# Mutating a minibinder against a Mangrovimonas lipocalin-like protein

Target, a lipocalin-like domain-containing protein from Mangrovimonas sp.: MKHLTTLFLLATVLSCSQKVDDIQQLNGYWEIEKVLMENGESKEYTVNETIDHFVVNEDLSGSRNKVRPLLDGSFITVTKDEKINLKEENKKWIITYQTDFFSWTETIQKLDADHLELINESHNTYIYKRYQSEKELEK

Starting minibinder, 68 residues: MTIKEAVKEFRKKYGEDKEEAVEELEEFLENRPSIDDELQDEMLEAFDEDRWTEFHFLIFKAIKKEQQ

This is the structural model for those sequences.
């Protein structure tokens, strides 16, 4: 009786990585829901007059600005654009913002079709939901 | 010193000494009668909490109020 015992120790480490599958999902409109501070405190947002609009180009340049949604599904831009550039470093996506006044960075903690989480340089987490206008929701 | 010049200076100082930068911003805003207490509080909160997109928006709101 001959047994060929090939022991493959398959360590299936399907790491639960927080990889962003599609950076272009950042495109669109996002409404802030909550900020979680590093110290465990939180701030919740329930009624927002403005929301955030991200544009991400194929070359990973783009813009972020505040817009006010209108009842007809259109938007009014209420700020000058923040110029953005996105870069993947060490399996993390970093957004660099540039304005006429100053610059800063944020790291994408989570991004999918409906959720966006950004963490800033002080480790506060900004939690957004994708905005759909009332016109779009009425199908 | 204009609002634009001041916020650039205080943001730069923020990288060196956050507490001092917040205190200097507070003093600056208190000395501008066109910036009411509510706007002052909003600007200071955003600055202290590193809410830079919100702070950027509030800068334009403050500049607009001074032009009135």
């Amino acid at each position: 009786m001959k047994h060929l015992t090939t022991l493959f120790l398959l360590a299936t480490v399907l790491s639960c990585s927080q990889k962003v599958d599609d950076i272009q999902q950042l495109n669109g409109y996002w409404e802030i829901e909550k900020v979680l501070m590093e110290n465990g405190e939180s701030k919740e947002y329930t009624v927002n007059e403005t929301i955030d609009h991200f544009v991400v180009n194929e070359d990973l340049s783009g813009s972020r600005n505040k817009v006010r949604p209108l009842l007809d599904g259109s938007f009014i831009t209420v700020t000058k654009d923040e110029k953005i550039n996105l870069k993947e470093e060490n399996k993390k996506w970093i957004i660099t913002y540039q304005t006429d006044f100053f610059s800063w960075t944020e790291t994408i903690q989570k991004l999918d079709a409906d959720h966006l989480e950004l963490i800033n340089e002080s480790h506060n987490t900004y939690i957004y939901k994708r905005y759909q206008s009332e016109k779009e929701l009425e199908k | 010193m204009t609002i634009k010049e001041a916020v650039k200076e205080f943001r730069k100082k923020y990288g060196e000494d956050k507490e001092e930068a917040v205190e200097e911003l507070e003093e600056f805003l208190e000395n501008r009668p066109s910036i009411d207490d509510e706007l002052q509080d909003e600007m200071l909160e955003a600055f202290d909490e590193d809410r830079w997109t919100e702070f950027h928006f509030l800068i334009f709101k403050a500049i607009k109020k001074e032009q009135q």

The site on the target included a loop bearing Phe101 and Phe102, the strand aromatics Trp104 and Tyr126, and charged residues such as Lys43, Arg64, Lys66 and Glu82. The binder met it mainly through helix 4, with further contacts from helix 1, helix 3 and the loop after helix 3.

Nothing was measured experimentally: all structures and binding effects are computational predictions. Each design was made from the current lead and compared with it, beginning with the starting sequence.

## Design 1: K8L and E49D

Binder Lys8, in helix 1, rested against target Phe101. Binder Glu49, in helix 3, lay on target Met37 and made backbone hydrogen bonds to Asn124 and Tyr126. The double mutation ranked worse. Leu8 had no lasting contact, and Asp49 only grazed target Met37 and Asn124. Both replacements may have lacked reach, but their effects were not separated.

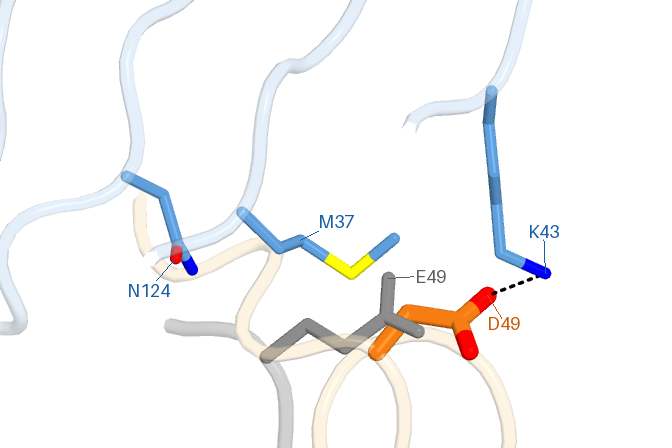
E49D beside target Met37, Lys43 and Asn124, with the old side chain gray, the new one orange and target residues blue. These views use one predicted model apiece and draw its polar contacts as dashes; some don't hold up in repeat predictions, and the text doesn't count them.

## Design 2: H56G

His56, in binder helix 4, hydrogen-bonded to target Glu82 and touched Thr99 and Phe101. With glycine there, the design ranked worse. It could not be placed reliably on the target, perhaps because glycine's flexibility loosened the main binding helix.

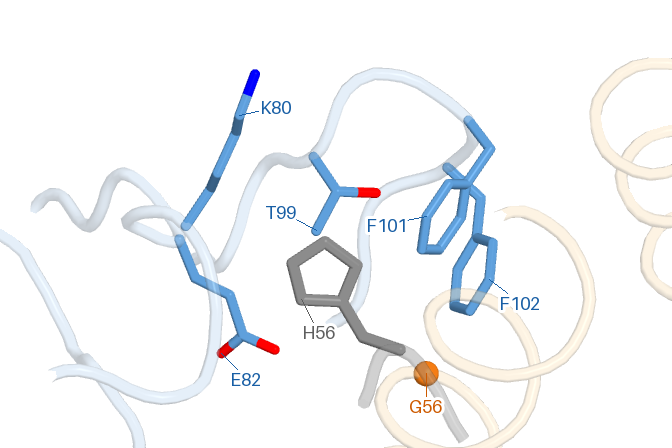
H56G with target Glu82, Thr99, Phe101 and Phe102.

## Design 3: F55A and I59K

In helix 4, binder Phe55 contacted target Phe102, while binder Ile59 touched both Phe101 and Phe102. This pair ranked far worse, and no dependable binding arrangement emerged. Removing a ring and placing a charge beside the target's phenylalanines probably spoiled a hydrophobic patch, although either mutation could have been responsible.

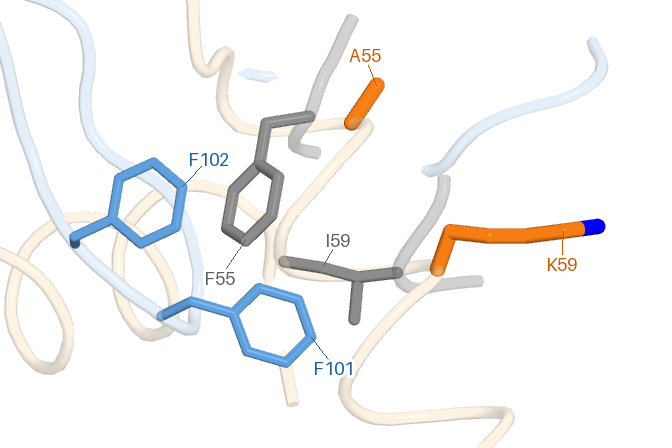
F55A and I59K overlaid on the earlier pose, with target Phe101 and Phe102.

## Design 4: H56A

Alanine replaced binder His56, the neighbor of target Glu82, Thr99 and Phe101. The design ranked better and became the current lead, carrying H56A forward.

Ala56 sat against target Trp104, and other contacts shifted. Binder Lys4 gained a salt bridge to target Asp100, binder Arg51 moved from target Tyr126 to Lys43, and binder Thr53 exchanged a hydrogen bond to target Glu82 for one to Trp104. Binder Glu49 lost its backbone bond to target Tyr126. A methyl group probably let the helix settle near the tryptophan while supporting helical structure better than glycine had.

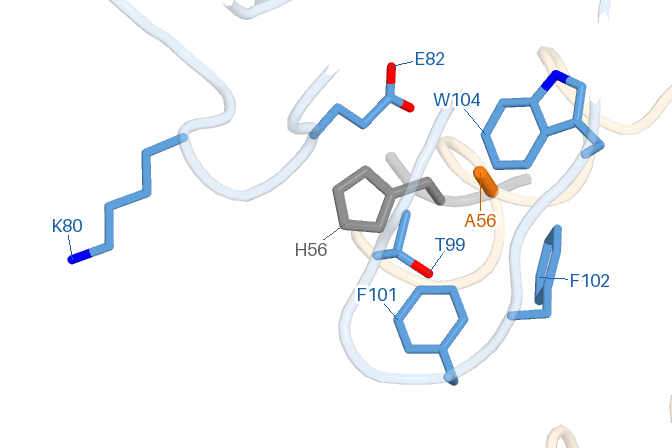
H56A with target Glu82, Thr99, Phe101 and Trp104.

## Design 5: E54L and A56R

In the current lead, Glu54 of helix 4 hydrogen-bonded to target Tyr126, and binder Ala56 touched target Trp104. The ranking was essentially unchanged, and neither mutation was kept. The binder adopted a different pose, with Leu54 against target Val47 and Arg56 forming salt bridges to target Glu31 and Glu136. The tie therefore said little about what the original interface tolerated.

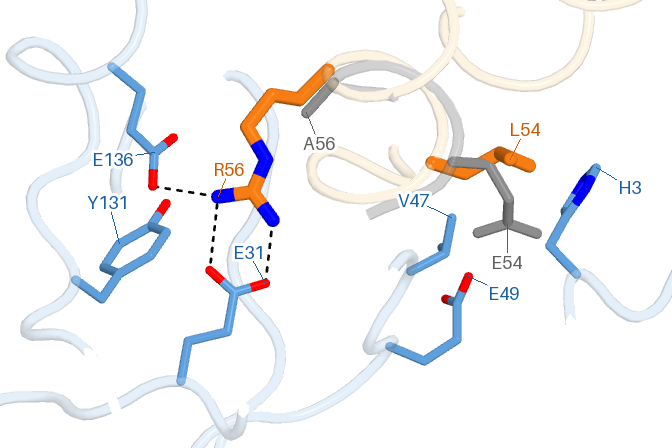
E54L and A56R with target Glu31, Val47 and Glu136, the old binder overlaid on the new pose.

## Design 6: L44I

Binder Leu44, in helix 3, had no persistent contact with the target. Isoleucine ranked far worse and left the binder's placement uncertain. Interface contacts did not explain this; the branch close to isoleucine's backbone may have disturbed the binder's own packing.

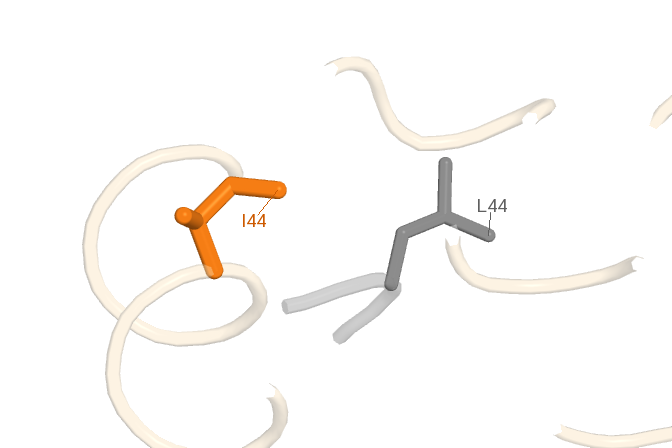
L44I overlaid on the earlier pose, with no target residue near enough to draw.

## Design 7: T53D

Thr53, early in binder helix 4, hydrogen-bonded to target Arg64, Trp104 and Glu106 and touched Tyr126. The aspartate design ranked far worse, yielding no well-defined complex. Although aspartate could in principle pair with Arg64, it may have been repelled by Glu106, and it lacked threonine's hydroxyl donor and methyl group.

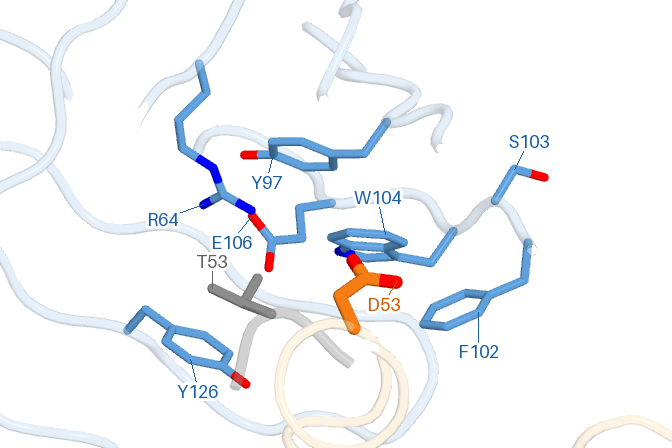
T53D overlaid on the earlier pose, with target Arg64, Trp104, Glu106 and Tyr126.

## Design 8: K4A and A56P

Binder Lys4, in helix 1, paired with target Asp100 and touched Phe101, while binder Ala56 met target Trp104. Together the mutations ranked far worse, and the binding geometry was unresolved. Proline probably distorted helix 4, though removing the salt bridge may also have mattered.

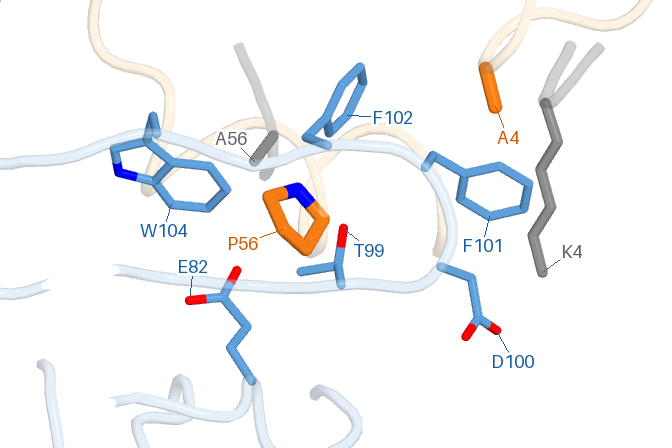
K4A and A56P with target Asp100, Phe101 and Trp104.

## Design 9: F60L

Phe60, in binder helix 4, lay against target Val78 and Thr79. Changing it to leucine gave a design that ranked far worse. Leu60 touched target Phe101 instead, and binder Arg51 lost its packing against target Lys43. The smaller side chain apparently could not cover the surface that the flat ring had reached.

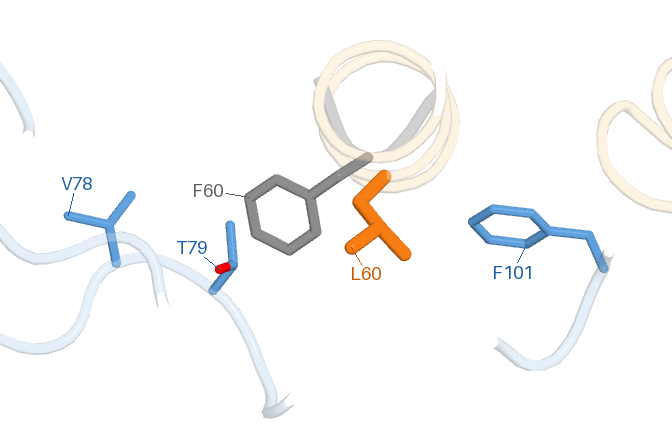
F60L with target Val78, Thr79 and Phe101.

## Design 10: I59F

Phenylalanine replaced binder Ile59, which contacted target Phe101 and Phe102. It ranked far worse, with no trustworthy pose. Another ring might have suited this patch chemically, but there was probably too little room for it.

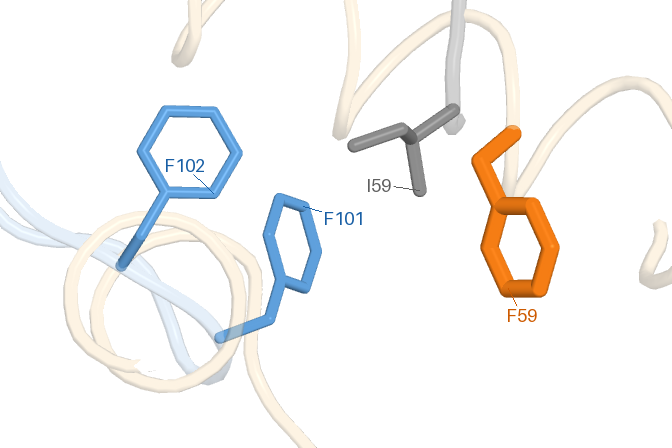
I59F overlaid on the earlier pose, with target Phe101 and Phe102.

## Design 11: G15E and I59T

Binder Gly15, in helix 1, made no regular target contact, whereas binder Ile59 sat against target Phe101 and Phe102. The design ranked far better, and both mutations joined H56A in the current lead.

Glu15 also stayed clear of the target. Thr59 retained only the Phe101 contact, and binder Thr53 lost its hydrogen bond to target Trp104, so the contacts did not explain the gain. Replacing glycine may have steadied helix 1, or the smaller threonine may have eased the fit against the target loop. Neither mutation was tested alone.

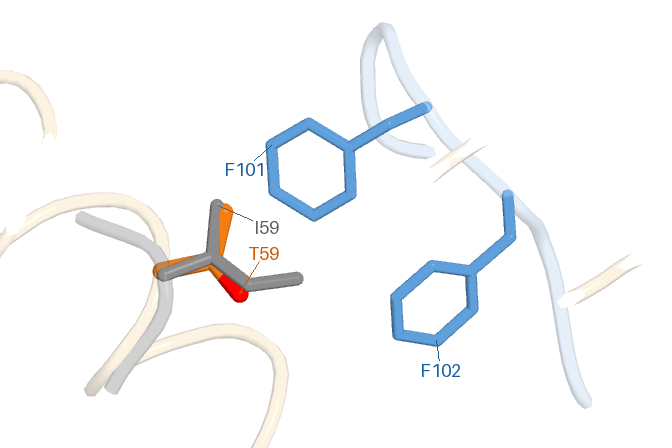
I59T with target Phe101 and Phe102.

## Design 12: R11Y and T53W

Binder Arg11, in helix 1, leaned on target Phe102. Binder Thr53 hydrogen-bonded to target Arg64 and Glu106 and touched Tyr126. This combination ranked far worse. The pose changed: Tyr11 had no stable partner, while Trp53 met target Phe102 and Trp104 and hydrogen-bonded to Glu121. Tryptophan may have been too large for threonine's place, though the loss of Arg11 could have contributed.

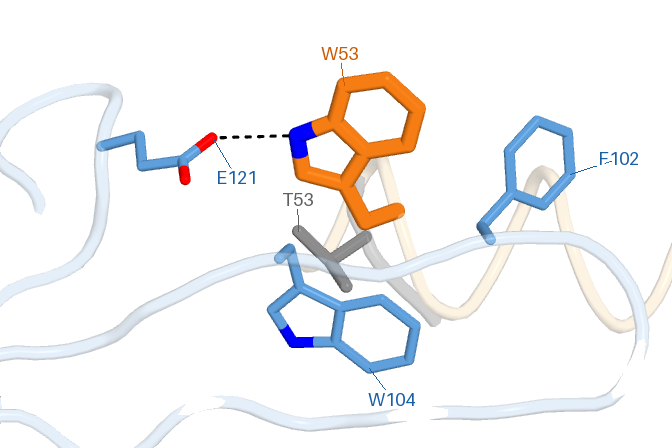
T53W with target Phe102, Trp104 and Glu121, the old binder overlaid on the new pose.

## Design 13: E49P

Binder Glu49 touched target Met37, lay near the like-charged Glu41 and made a backbone hydrogen bond to Asn124. Proline ranked far worse, and the prediction did not settle on a reliable complex. Any relief of charge repulsion was probably outweighed by distortion of the backbone at the end of helix 3.

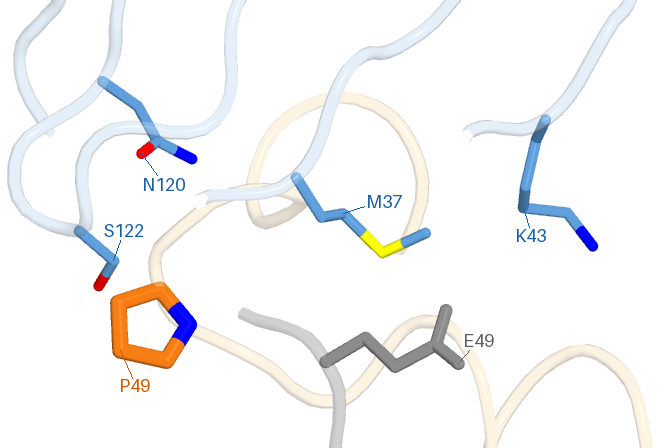
E49P overlaid on the earlier pose, with target Met37, Lys43, Asn120 and Ser122.

## Design 14: K61E

Lys61, in binder helix 4, had no consistent target partner. Reversing its charge left the ranking about level, and the current lead stayed. Glu61 only brushed target Val78, suggesting a peripheral position where charge mattered little.

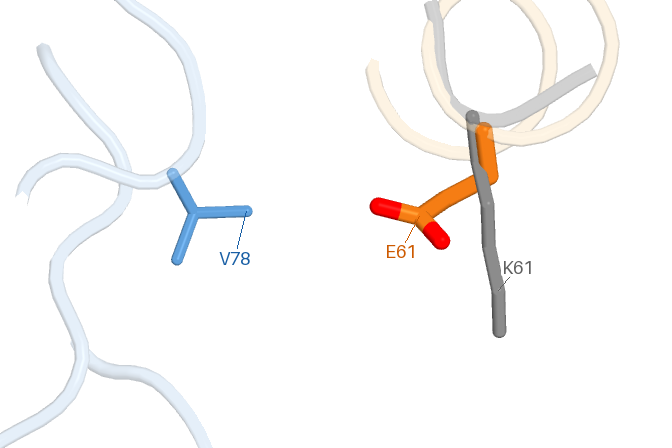
K61E with target Val78.

## Design 15: E54K and T59L

Binder Glu54 hydrogen-bonded to target Tyr45 and Tyr126, and binder Thr59 touched target Phe101. The result ranked far worse and could not be positioned with confidence. Lysine cannot accept hydrogen bonds from tyrosine hydroxyls, and leucine may have crowded the target loop; either could have accounted for the drop.

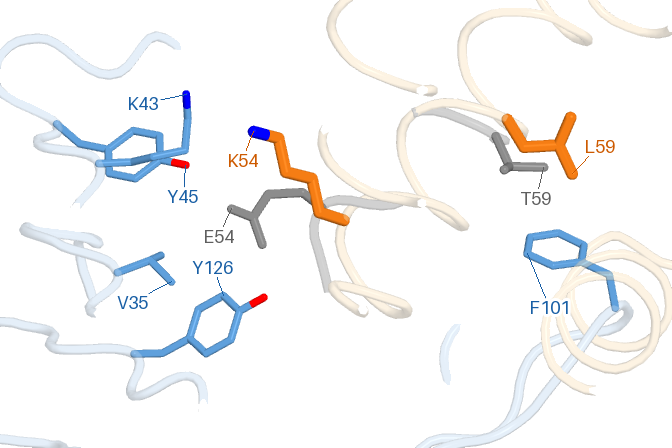
E54K and T59L overlaid on the earlier pose, with target Lys43, Tyr45, Phe101 and Tyr126.

## Design 16: F57Y

Phe57, in binder helix 4, rested against target Lys66 and Thr79. Tyrosine ranked about the same and was not carried forward. It kept both contacts, so the ring probably did the work while the hydroxyl added little.

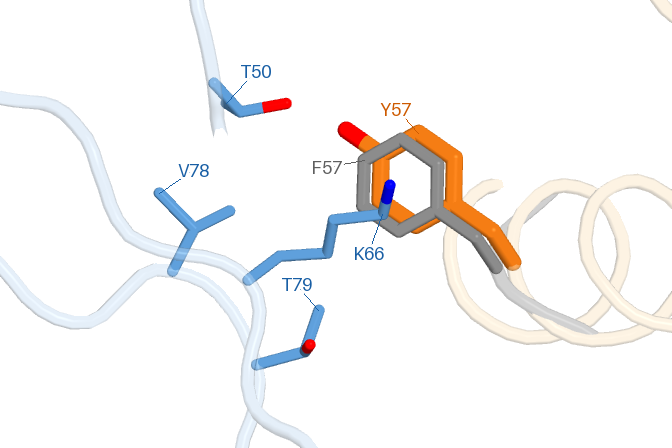
F57Y with target Thr50, Lys66, Val78 and Thr79.

## Design 17: E54Y

Tyrosine replaced binder Glu54, the hydrogen-bond partner of target Tyr45 and Tyr126. Against the current lead, it ranked far worse. Tyr54 made no sustained contact, binder Asp50 lost its backbone bond to target Asn124, and binder Thr53 came away from Tyr126. Binder Glu49 also moved away from target Glu41, evidently without compensating. The ring probably could not fit where the carboxylate had linked the two tyrosines.

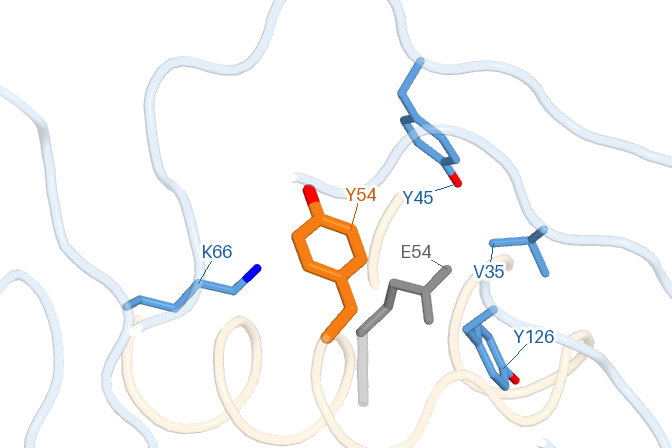
E54Y with target Val35, Tyr45, Lys66 and Tyr126.

## Design 18: A56Q and F57A

Binder Ala56 contacted target Trp104, and binder Phe57 covered target Lys66 and Thr79. The paired mutations ranked far worse. Gln56 hydrogen-bonded to target Asp81 and Thr99 and touched Glu82, Phe101 and Trp104, but Ala57 lost hold of the target. Binder Ile63 reached target Phe101, while binder Glu49 left Met37. The new contacts apparently did not offset the missing ring, or glutamine's bulk itself shifted the helix.

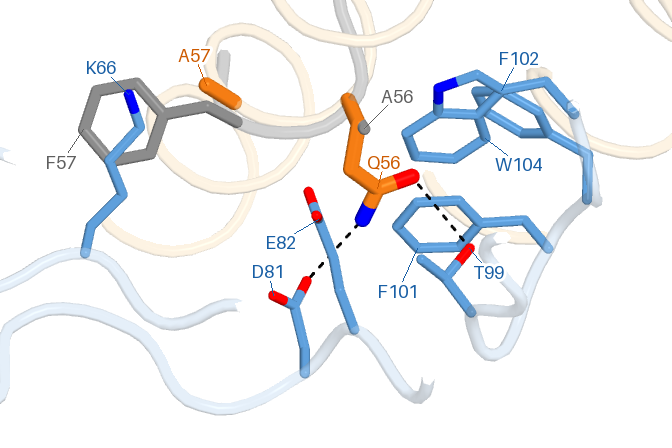
A56Q and F57A with target Lys66, Asp81, Thr99 and Trp104.

## Design 19: T53Y

Binder Thr53, hydrogen-bonded to target Arg64 and Glu106 and touching Tyr126, became tyrosine. This design ranked far worse. Tyr53 hydrogen-bonded to target Asp52 and contacted Arg64, Lys66, Glu82 and Trp104. Binder Ile63 gained target Phe101, but binder Asp50 lost its backbone bond to target Asn124 and binder Glu54 its packing against Tyr126. The larger side chain probably made its contacts at the expense of the surrounding polar network.

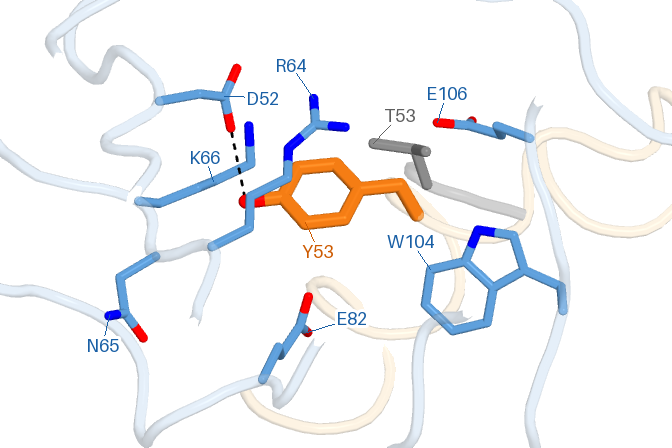
T53Y with target Asp52, Arg64, Lys66, Glu82 and Trp104.

## The final design

The best was design 11, which carried G15E, H56A and I59T. It ranked far better than the start, and its interface was predicted with confidence.

Final sequence: MTIKEAVKEFRKKYEEDKEEAVEELEEFLENRPSIDDELQDEMLEAFDEDRWTEFAFLTFKAIKKEQQ

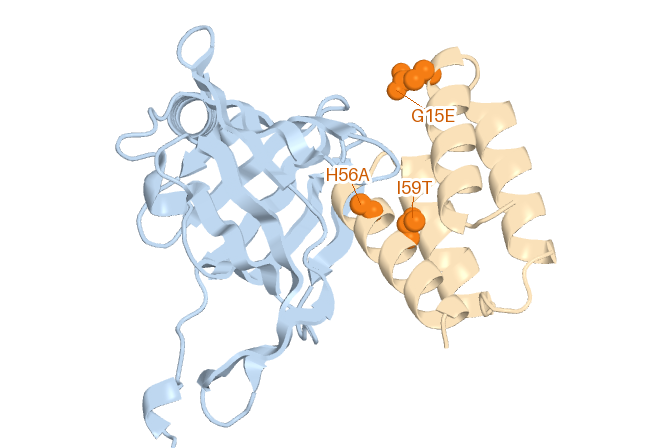
The whole final complex, with the target pale blue, the binder pale orange and the side chains changed by G15E, H56A and I59T as orange spheres.

## What this target wants from a binder

The predictions favor a closely fitted cover over target Phe101, Phe102 and Trp104. Binder Trp52, Phe55, Ala56, Thr59 and Phe60 supplied it from helix 4, helped by Val7, Lys8 and Arg11, and by Lys4 with its salt bridge to target Asp100. In this pose, alanine suited binder position 56 best, and phenylalanine outranked leucine at 60. Threonine at 59 appeared favorable, but was seen only alongside Glu15. At 57, either phenylalanine or tyrosine served against target Lys66 and Thr79.

Next to that cover, the predictions favor specific polar partners: a small hydroxyl-bearing residue at binder position 53 for target Arg64 and Glu106, and glutamate at 54 for target Tyr45 and Tyr126. They also favor keeping the backbone hydrogen bonds from binder Glu49 and Asp50 to target Asn124.

For predicted binding, the changes to avoid are aspartate or large rings at binder position 53, tyrosine at 54, phenylalanine at 59, and glycine or proline introduced at helical contact positions. Binder Leu44 is also best retained, even though it made no lasting contact with the target.